# Reading the interface between a minibinder and a response regulatory domain

The target is a response regulatory domain-containing protein from Myxococcia: MLNCVLAVDDDLDILMAFKDVLELEGHRVLLARGGREALELLGQGERPDVILLDLMMPDGNGWEFRDRQLADASLASIPVVVISGQGVSAREVIALGVDDYLKKPVDVERLLGAVSRFASAREEDVPHA

The starting design is a 63-residue minibinder: SRHERRRRRLEAALDRLEDALKNGTKADQAAAEQHLRNIFNEEGLLSKAGQDDAIDEFKKEVQ

In silico complex, binder last:
């Protein structure tokens, strides 16, 4: 089953690295260089299985994106993994209500694990008990 | 709602940790931190590494 990942980061080198790694694993990857671009893709009907969200983007911050996502019932349930080069406190994580947090530089195995876990465990398949 | 109850539960646990950091013993701090981690684990939120990083940053902000 192919998973769709939306990666949101202002750094094109990071986006291309995520795309390369994730596509090698068979995922479809959508790229956005800011929160506005991410919202435009979602407004066009794209429905990723998971969003990788950089909080500290110069032209749009991830907080604004998260607020708009949560305000839209059709988007609010999409899992979000926050990625940040700056420290993100537990108060911020709880306020964002996100599903995981990855500190930059992002370990490839942690990236793949996060995407695989959310795309298969949370959105489409519940582990059979 | 379940989402709002979860958020309130997490916020209360974090407030307890903040209070323990400011006014409590090391034992109070350890207990409050473990309680917060237990809630993250129960709800399937944050990997262990994510919890470590987020809690460490919170402690820096409080202290």
């Amino acid at each position: 089953m192919l998973n769709c990942v939306l990666a949101v980061d202002d750094d094109l080198d990071i986006l291309m690295a995520f795309k390369d790694v994730l596509e090698l694993e068979g995922h479809r990857v959508l790229l956005a260089r800011g929160g506005r671009e991410a919202l435009e893709l979602l407004g066009q009907g794209e429905r990723p299985d998971v969003i990788l969200l950089d909080l500290m983007m110069p032209d749009g911050n991830g907080w604004e994106f998260r607020d708009r996502q949560l305000a839209d019932a059709s988007l609010a349930s999409i899992p979000v993994v926050v990625i940040s080069g700056q420290g993100v406190s537990a108060r911020e994580v709880i306020a964002l209500g996100v599903d995981d947090y990855l500190k930059k530089p992002v370990d490839v195995e942690r990236l793949l694990g996060a995407v695989s876990r959310f795309a298969s465990a949370r959105e489409e398949d519940v582990p059979h008990a | 709602s379940r989402h709002e109850r979860r958020r309130r539960r997490l916020e209360a646990a974090l407030d307890r940790l903040e209070d323990a950091l400011k006014n409590g013993t090391k034992a109070d701090q350890a207990a409050a931190e473990q309680h917060l981690r237990n809630i993250f684990n129960e709800e399937g939120l944050l990997s262990k590494a994510g919890q470590d990083d987020a809690i460490d940053e919170f402690k820096k902000e409080v202290q």

The site centres on a target helix carrying Ala90, Arg91, Ile94 and Ala95, and a strand carrying Asp100, Tyr101 and Lys103. The binder meets it mainly with helix 1, helix 3 and the loop leading into helix 3. All structures and binding effects here come from computation, and none from measurement.

Each mutant is made from, and compared with, the best design so far, called the baseline. Substitutions are always in the binder.

## Helices 1 and 3

Problem: Binder Leu10 rests on target Ile94, while binder Glu61 lies near the like-charged target Glu92. What do Leu10Trp and Glu61Ser do together?

Solution: Computed binding goes down sharply. The mutant cannot be placed reliably on the target, so its contacts are unknown. Tryptophan may crowd the interface, but neither substitution can be blamed alone.

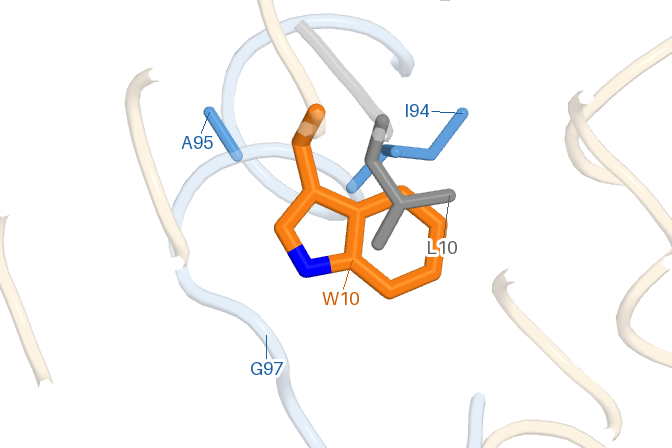
Leu10Trp, with the old side chain gray, the new one orange, and target Ile94, Ala95 and Gly97 blue. These views use one predicted model apiece and draw its polar contacts as dashes; the description keeps to bonds found in a majority of the models.

Problem: Binder Ala54, in helix 3, sits against target Ala90 and Tyr101. How does Ala54Tyr fare?

Solution: Predicted binding is reduced. Tyrosine adds packing with target Val93 and Ile94 and still hydrogen-bonds to the Ala90 backbone, but binder Leu14, Leu46 and Glu57 each lose a partner. The ring may make room by displacing its neighbours.

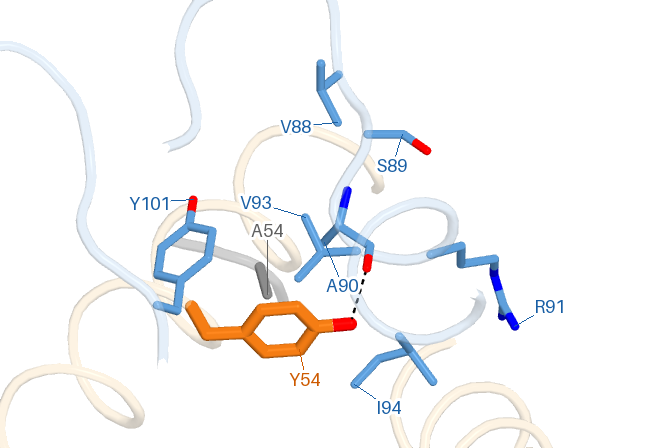
Ala54Tyr among target Ala90, Val93, Ile94 and Tyr101.

Problem: What follows from Leu10Met alone, which puts an unbranched hydrophobic chain in helix 1?

Solution: A predicted loss follows. Both side chains lie against target Ile94, so the contacts do not explain the difference.

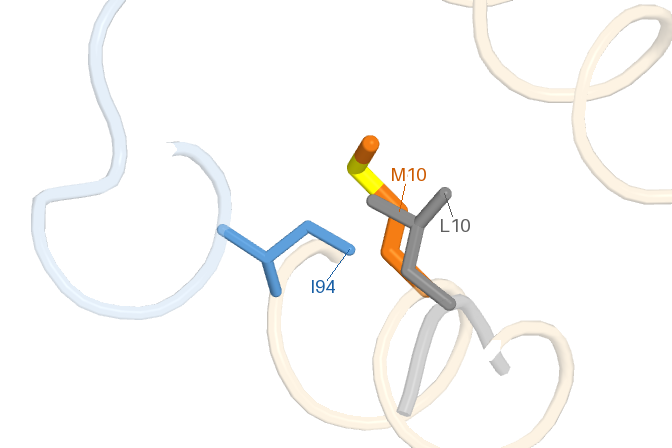
Leu10Met beside target Ile94.

Problem: Binder Glu57, in helix 3, lies along target Gly87, Val88 and Ser89. What happens with Glu57Val?

Solution: Computed binding goes up. Valine leaves that loop for target Ala90 and Lys103. The binder's own loop gains contact with target Gly97 and Val98, although binder Ala54 loses its backbone hydrogen bond. The benefit may come from this resettling more than from removing a charge. Val57 enters the baseline.

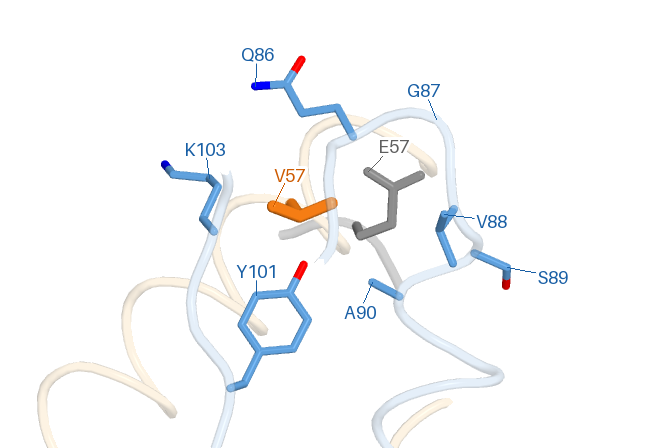
Glu57Val with target Gly87, Val88, Ser89, Ala90 and Lys103.

## The binder loop and the target strand

Problem: Binder Leu46, in the loop, touches target Val98, Asp100 and Tyr101 and shares a backbone hydrogen bond with Asp99. What comes of Leu17Phe, Leu46Tyr and Val57Glu?

Solution: Predicted binding is essentially unchanged, and the baseline stays. Binder Tyr46 adds hydrogen bonds to the backbone of target Val93 and Ile94, while position 17 has no lasting contact either way. Binder Glu57 forms a salt bridge with target Lys103 as binder Asp56 loses its own, perhaps an even trade.

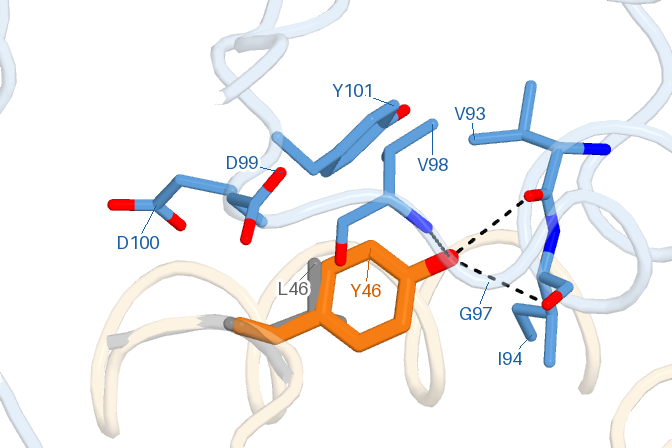
Leu46Tyr near target Val93, Ile94, Asp99 and Tyr101.

Problem: Binder Ser47 hydrogen-bonds to target Asp100. How does this acidic stretch receive Leu46Arg and Ser47Arg, made along with Val57His?

Solution: The predicted loss is large. The binder shifts, with Arg46 only grazing target Asp99 and Arg47 losing serine's hydrogen bonds, though His57 still meets target Ala90. Opposite charge seems a poor substitute for a closely fitting loop, but the substitutions are not tested separately.

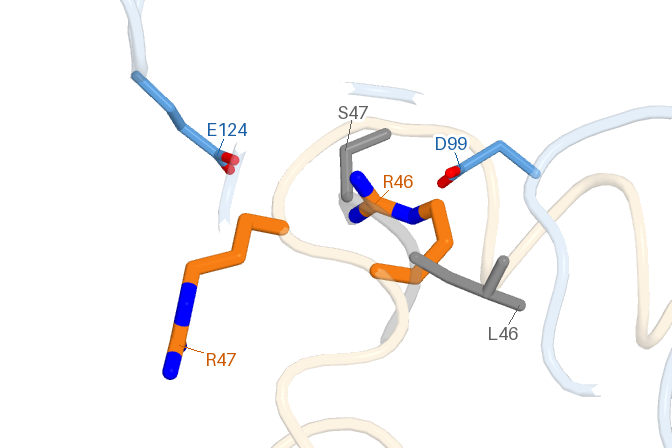
Leu46Arg and Ser47Arg with target Asp99 and Glu124, the old binder overlaid on the new pose.

Problem: Binder Glu11, in helix 1, touches target Ala95. What does Glu11Tyr bring when paired with Leu46Met?

Solution: The pair brings a predicted gain. Tyrosine extends over target Arg91 and Glu92 and hydrogen-bonds to the latter, although binder Glu18 loses its salt bridge to Arg91. Methionine keeps the loop's hold on target Asp99, Asp100 and Tyr101. Either substitution could be responsible, and both join the baseline.

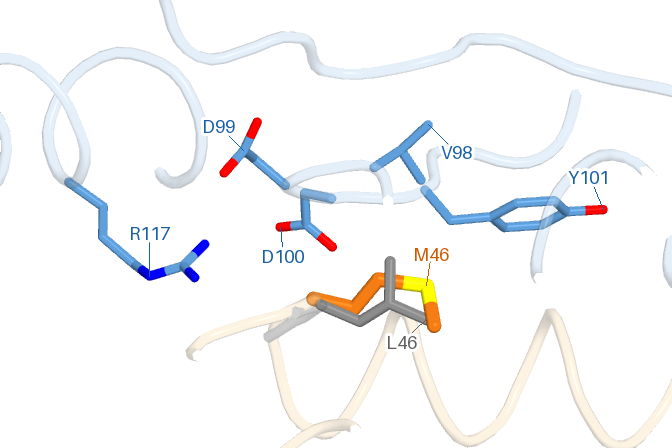
Leu46Met beside target Val98, Asp99, Asp100 and Tyr101.

Problem: Binder Phe40 reaches from helix 2 to target Ile94. Where do Tyr11Glu, Phe40Leu and Met46Phe lead?

Solution: Computed binding goes down. Binder Glu11 gives up tyrosine's contacts with target Arg91 and Glu92, and the smaller Leu40 scarcely reaches target Ile94. Binder Phe46 adds packing against target Ile94 and Val98, which apparently does not compensate.

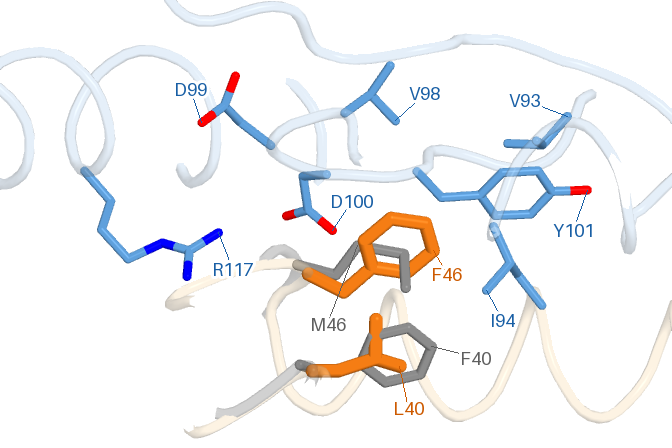
Met46Phe and Phe40Leu with target Ile94, Val98, Asp100 and Tyr101.

## The target helix and its flanks

Problem: Binder Arg7 forms a salt bridge with target Asp67 and leans on Ala95. What is the effect of Arg7Val, Leu10Phe and Phe40Leu?

Solution: Predicted binding is reduced. Valine loses the salt bridge and most of the packing, and binder Leu40 lets go of target Ile94. Binder Phe10 keeps leucine's partners, so the lost reach at position 7 is a plausible, though unisolated, cause.

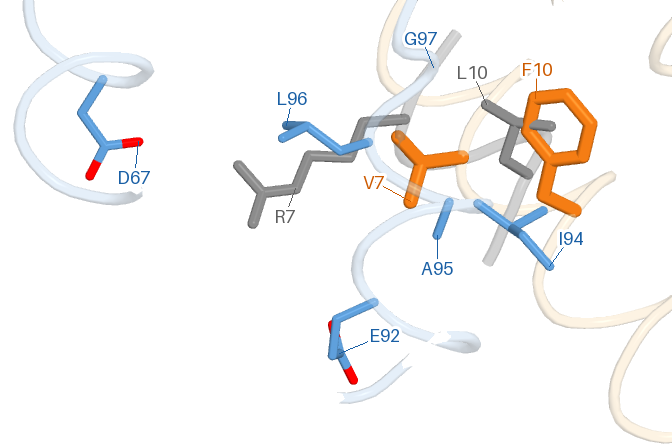
Leu10Phe and Arg7Val with target Asp67, Ile94 and Ala95.

Problem: Binder Ala49 touches target Arg110, and binder Glu61 now hydrogen-bonds to the backbone of target Ala90. What about Ser47Asn, Ala49Gln and Glu61Met?

Solution: There is a large predicted loss, and no trustworthy placement emerges. Longer side chains at binder positions 47 and 49 may not fit, and methionine cannot reproduce glutamate's polar interactions, but these remain guesses.

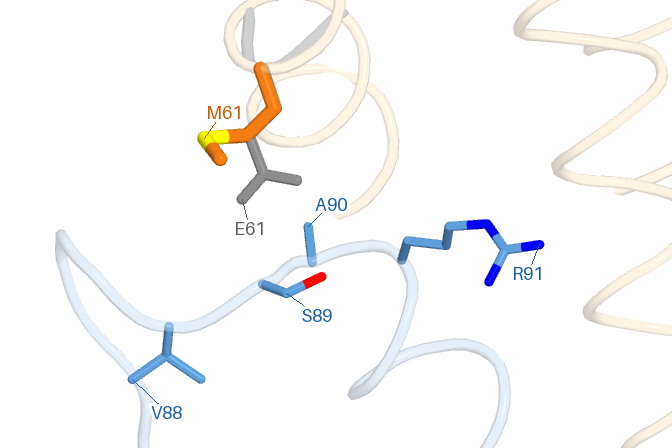
Glu61Met, overlaid on the baseline pose, near target Ser89, Ala90 and Arg91.

Problem: Binder Gly50, in helix 3, only brushes target Asp100, Tyr101 and Arg110. How do Arg7Leu, Tyr11Asp and Gly50Val fare?

Solution: Computed binding goes down steeply. Binder Leu7 trades the salt bridge with target Asp67 for contact with Trp63, while binder Asp11 pairs with target Arg91. Valine now meets target Asp100, and binder Met46 loses its packing there and on Tyr101. The added bulk may be prying the loop away.

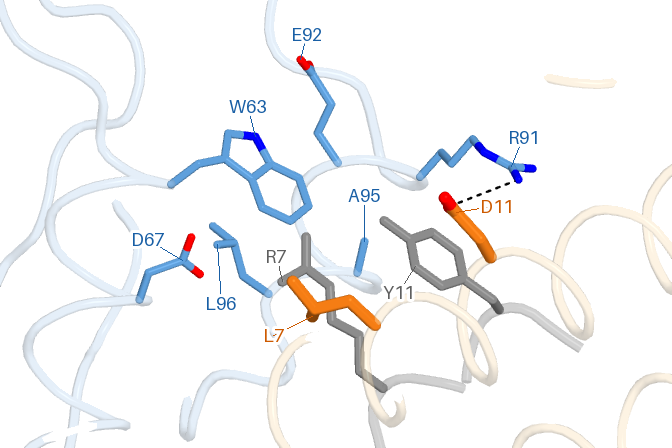
Tyr11Asp and Arg7Leu with target Trp63, Asp67 and Arg91.

Problem: Binder Arg6 sits near another positive charge, target Arg66. What do Arg6Gln and Tyr11Glu do?

Solution: Predicted binding holds about level, so neither is kept. Glutamine removes the like-charge pairing. Glutamate loses most of tyrosine's contacts, but binder Glu18 regains its salt bridge with target Arg91. These effects may cancel.

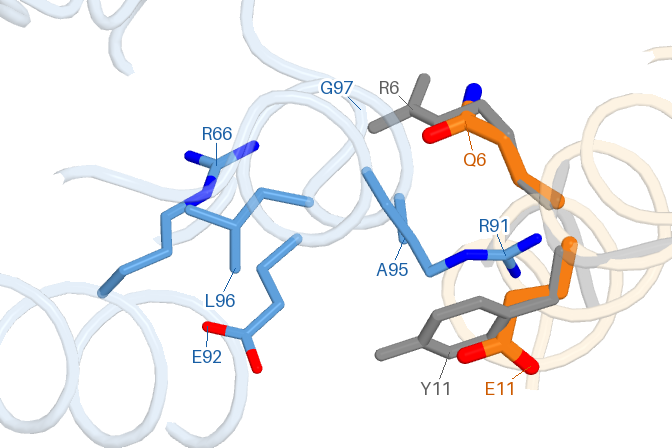
Tyr11Glu and Arg6Gln with target Arg66, Arg91, Ala95 and Gly97.

Problem: Binder positions 10 and 40 both touch target Ile94. What happens with Leu10Phe and Phe40Asp?

Solution: Computed binding hardly moves, and the baseline stands. Phenylalanine at 10 retains target Ile94 and Ala95, aspartate makes no lasting contact, and binder Met46 loses its backbone bond to target Asp99 and its packing on Tyr101. The contacts do not explain this tolerance, but a ring at 40 appears dispensable.

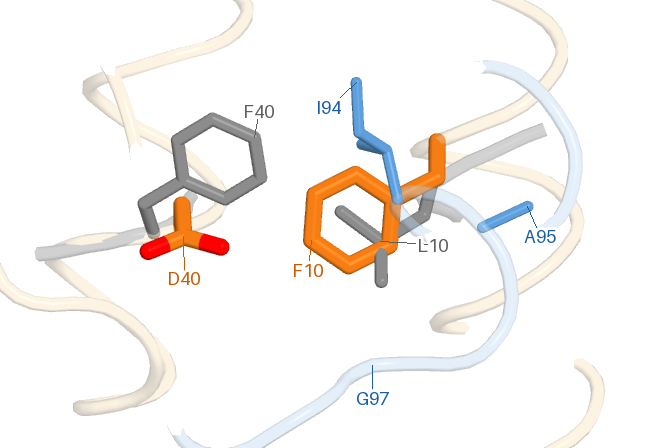
Leu10Phe and Phe40Asp near target Ile94, Ala95 and Gly97.

Problem: What results from Phe40Asn, Ser47His and Glu61Phe, spread across helix 2, the loop and helix 3?

Solution: Predicted binding is greatly reduced, with no dependable structure to inspect. The replaced serine and glutamate hydrogen-bond to target Asp100 and Ala90 in the baseline, and bulky rings may disrupt both attachments.

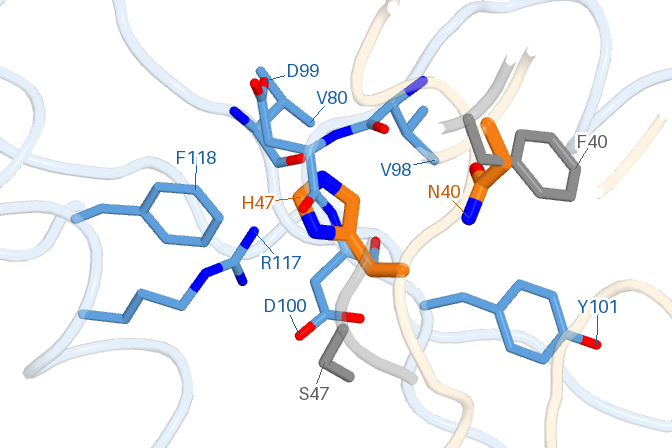
Ser47His and Phe40Asn, overlaid on the baseline pose, with target Asp99, Asp100 and Arg117.

Problem: Binder Leu14 lies against target Arg91 and Ile94, and binder Asp53 forms a salt bridge with target Arg110. How do Leu14Trp, Phe40Leu and Asp53Tyr turn out?

Solution: They give a heavy predicted loss and leave the binder's position uncertain. Tyrosine cannot keep the salt bridge, and tryptophan may overfill leucine's space, but their shares cannot be separated.

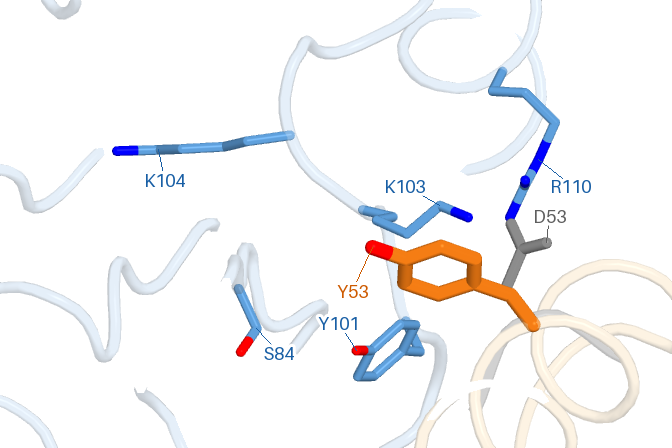
Asp53Tyr, overlaid on the baseline pose, near target Tyr101, Lys103 and Arg110.

## The charged rim

Problem: Binder Val57 rests on target Ala90. What do Tyr11Lys, Phe40Leu and Val57Glu do together?

Solution: Predicted binding is improved, and all three enter the baseline. Binder Glu57 forms a salt bridge with target Lys103, and binder Glu18 recovers its bridge to target Arg91. Lysine keeps contact with target Ala95, while leucine only skims Ile94, which binder Met46 now reaches. The charge pairs may help, but both also appear in mutants with no predicted gain, so the combination seems to matter.

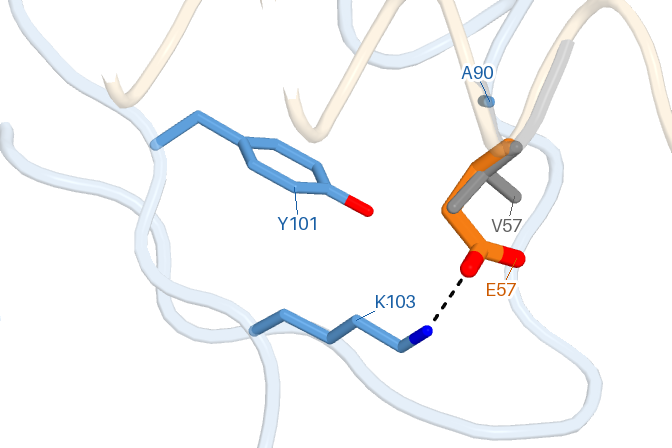
Val57Glu with target Ala90, Tyr101 and Lys103.

Problem: Binder Arg7 now rests on target Ala95 without a salt bridge. What does Arg7Val do alone?

Solution: Computed binding goes down. Valine hardly reaches target Ala95, binder Leu14 loses that contact too, and binder Arg6 loses its hydrogen bond to the backbone of target Gly97. Arginine's long chain probably helps seat helix 1.

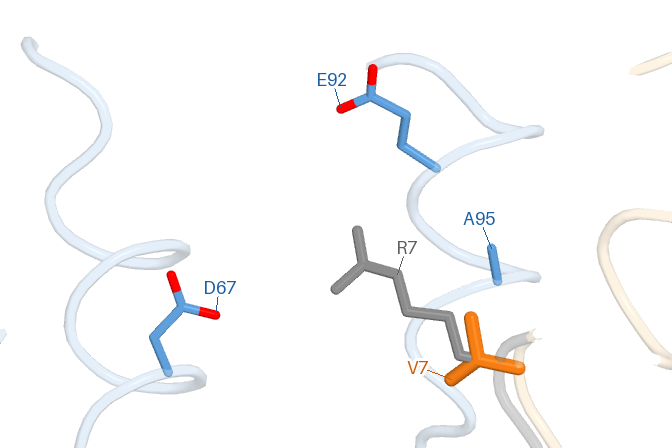
Arg7Val near target Asp67, Glu92 and Ala95.

Problem: Binder Asp15, in helix 1, forms a salt bridge with target Arg91. What follows from Asp15Thr?

Solution: Predicted binding stays about the same, and aspartate remains. Threonine replaces the bridge with a hydrogen bond, which may suffice because binder Glu18 still pairs with that arginine.

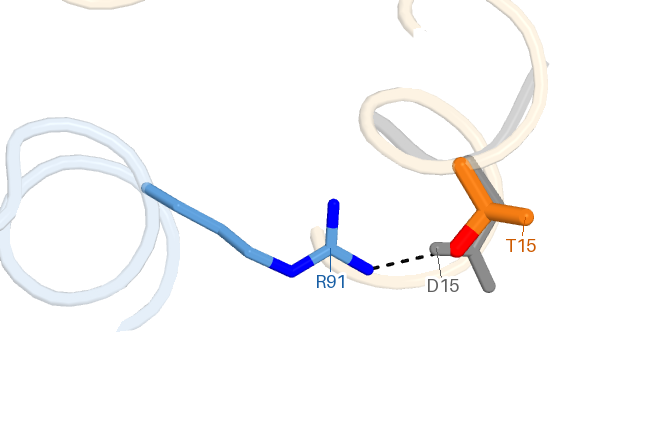
Asp15Thr beside target Arg91.

Problem: Gly50Ser places a small polar side chain opposite the target strand. Which way does computed binding move, if at all?

Solution: It goes down. Serine hydrogen-bonds to target Asp100 and the Tyr101 backbone, which glycine only brushes, but binder Ser47 loses its side-chain bond to Asp100. As with valine earlier, a side chain here seems to disturb the neighbouring loop.

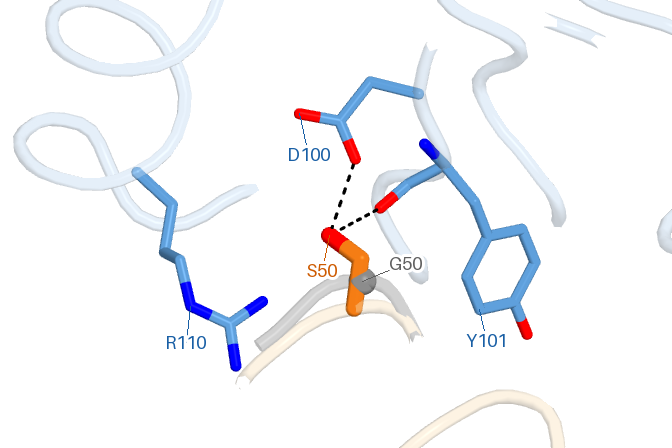
Gly50Ser with target Asp100, Tyr101 and Arg110.

## The whole interface

The best design carries Glu11Lys, Phe40Leu and Leu46Met, with position 57 back at its original glutamate, and shows a large predicted gain over the start in a confidently modelled complex: SRHERRRRRLKAALDRLEDALKNGTKADQAAAEQHLRNILNEEGLMSKAGQDDAIDEFKKEVQ

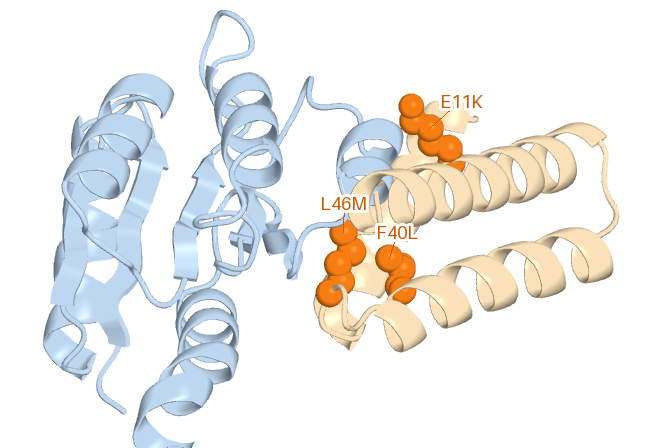
The final complex, with the target pale blue, the binder pale orange and side chains that differ from the start as orange spheres.

Along the target helix, the predictions favor binder leucines at 10 and 14 over the hydrophobic patch of target Ile94 and Ala95, supported by the long binder Arg7. Binder Asp15 and Glu18 meet target Arg91, and a neutral hydrogen-bonding residue is tolerated at 15. Tyrosine and lysine at binder position 11 each appear in a predicted gain, while position 40 need not be aromatic.

Along the target strand, they favor a hydrophobic residue such as methionine at binder position 46, with its backbone bonded to target Asp99, and a small serine at 47 bonded to target Asp100. Binder Asp53 and Glu57 complement target Arg110 and Lys103, and binder Glu61 holds the backbone of target Ala90. Every mutant altering binder position 14, 47, 49, 53 or 61 shows a large predicted loss, though always alongside other substitutions.

The predictions argue against arginines at binder positions 46 and 47, a shorter chain at 7, methionine at 10, a side chain at 50 and a large ring at 54. On this surface, a new contact appears to be worth little if it unseats those around it.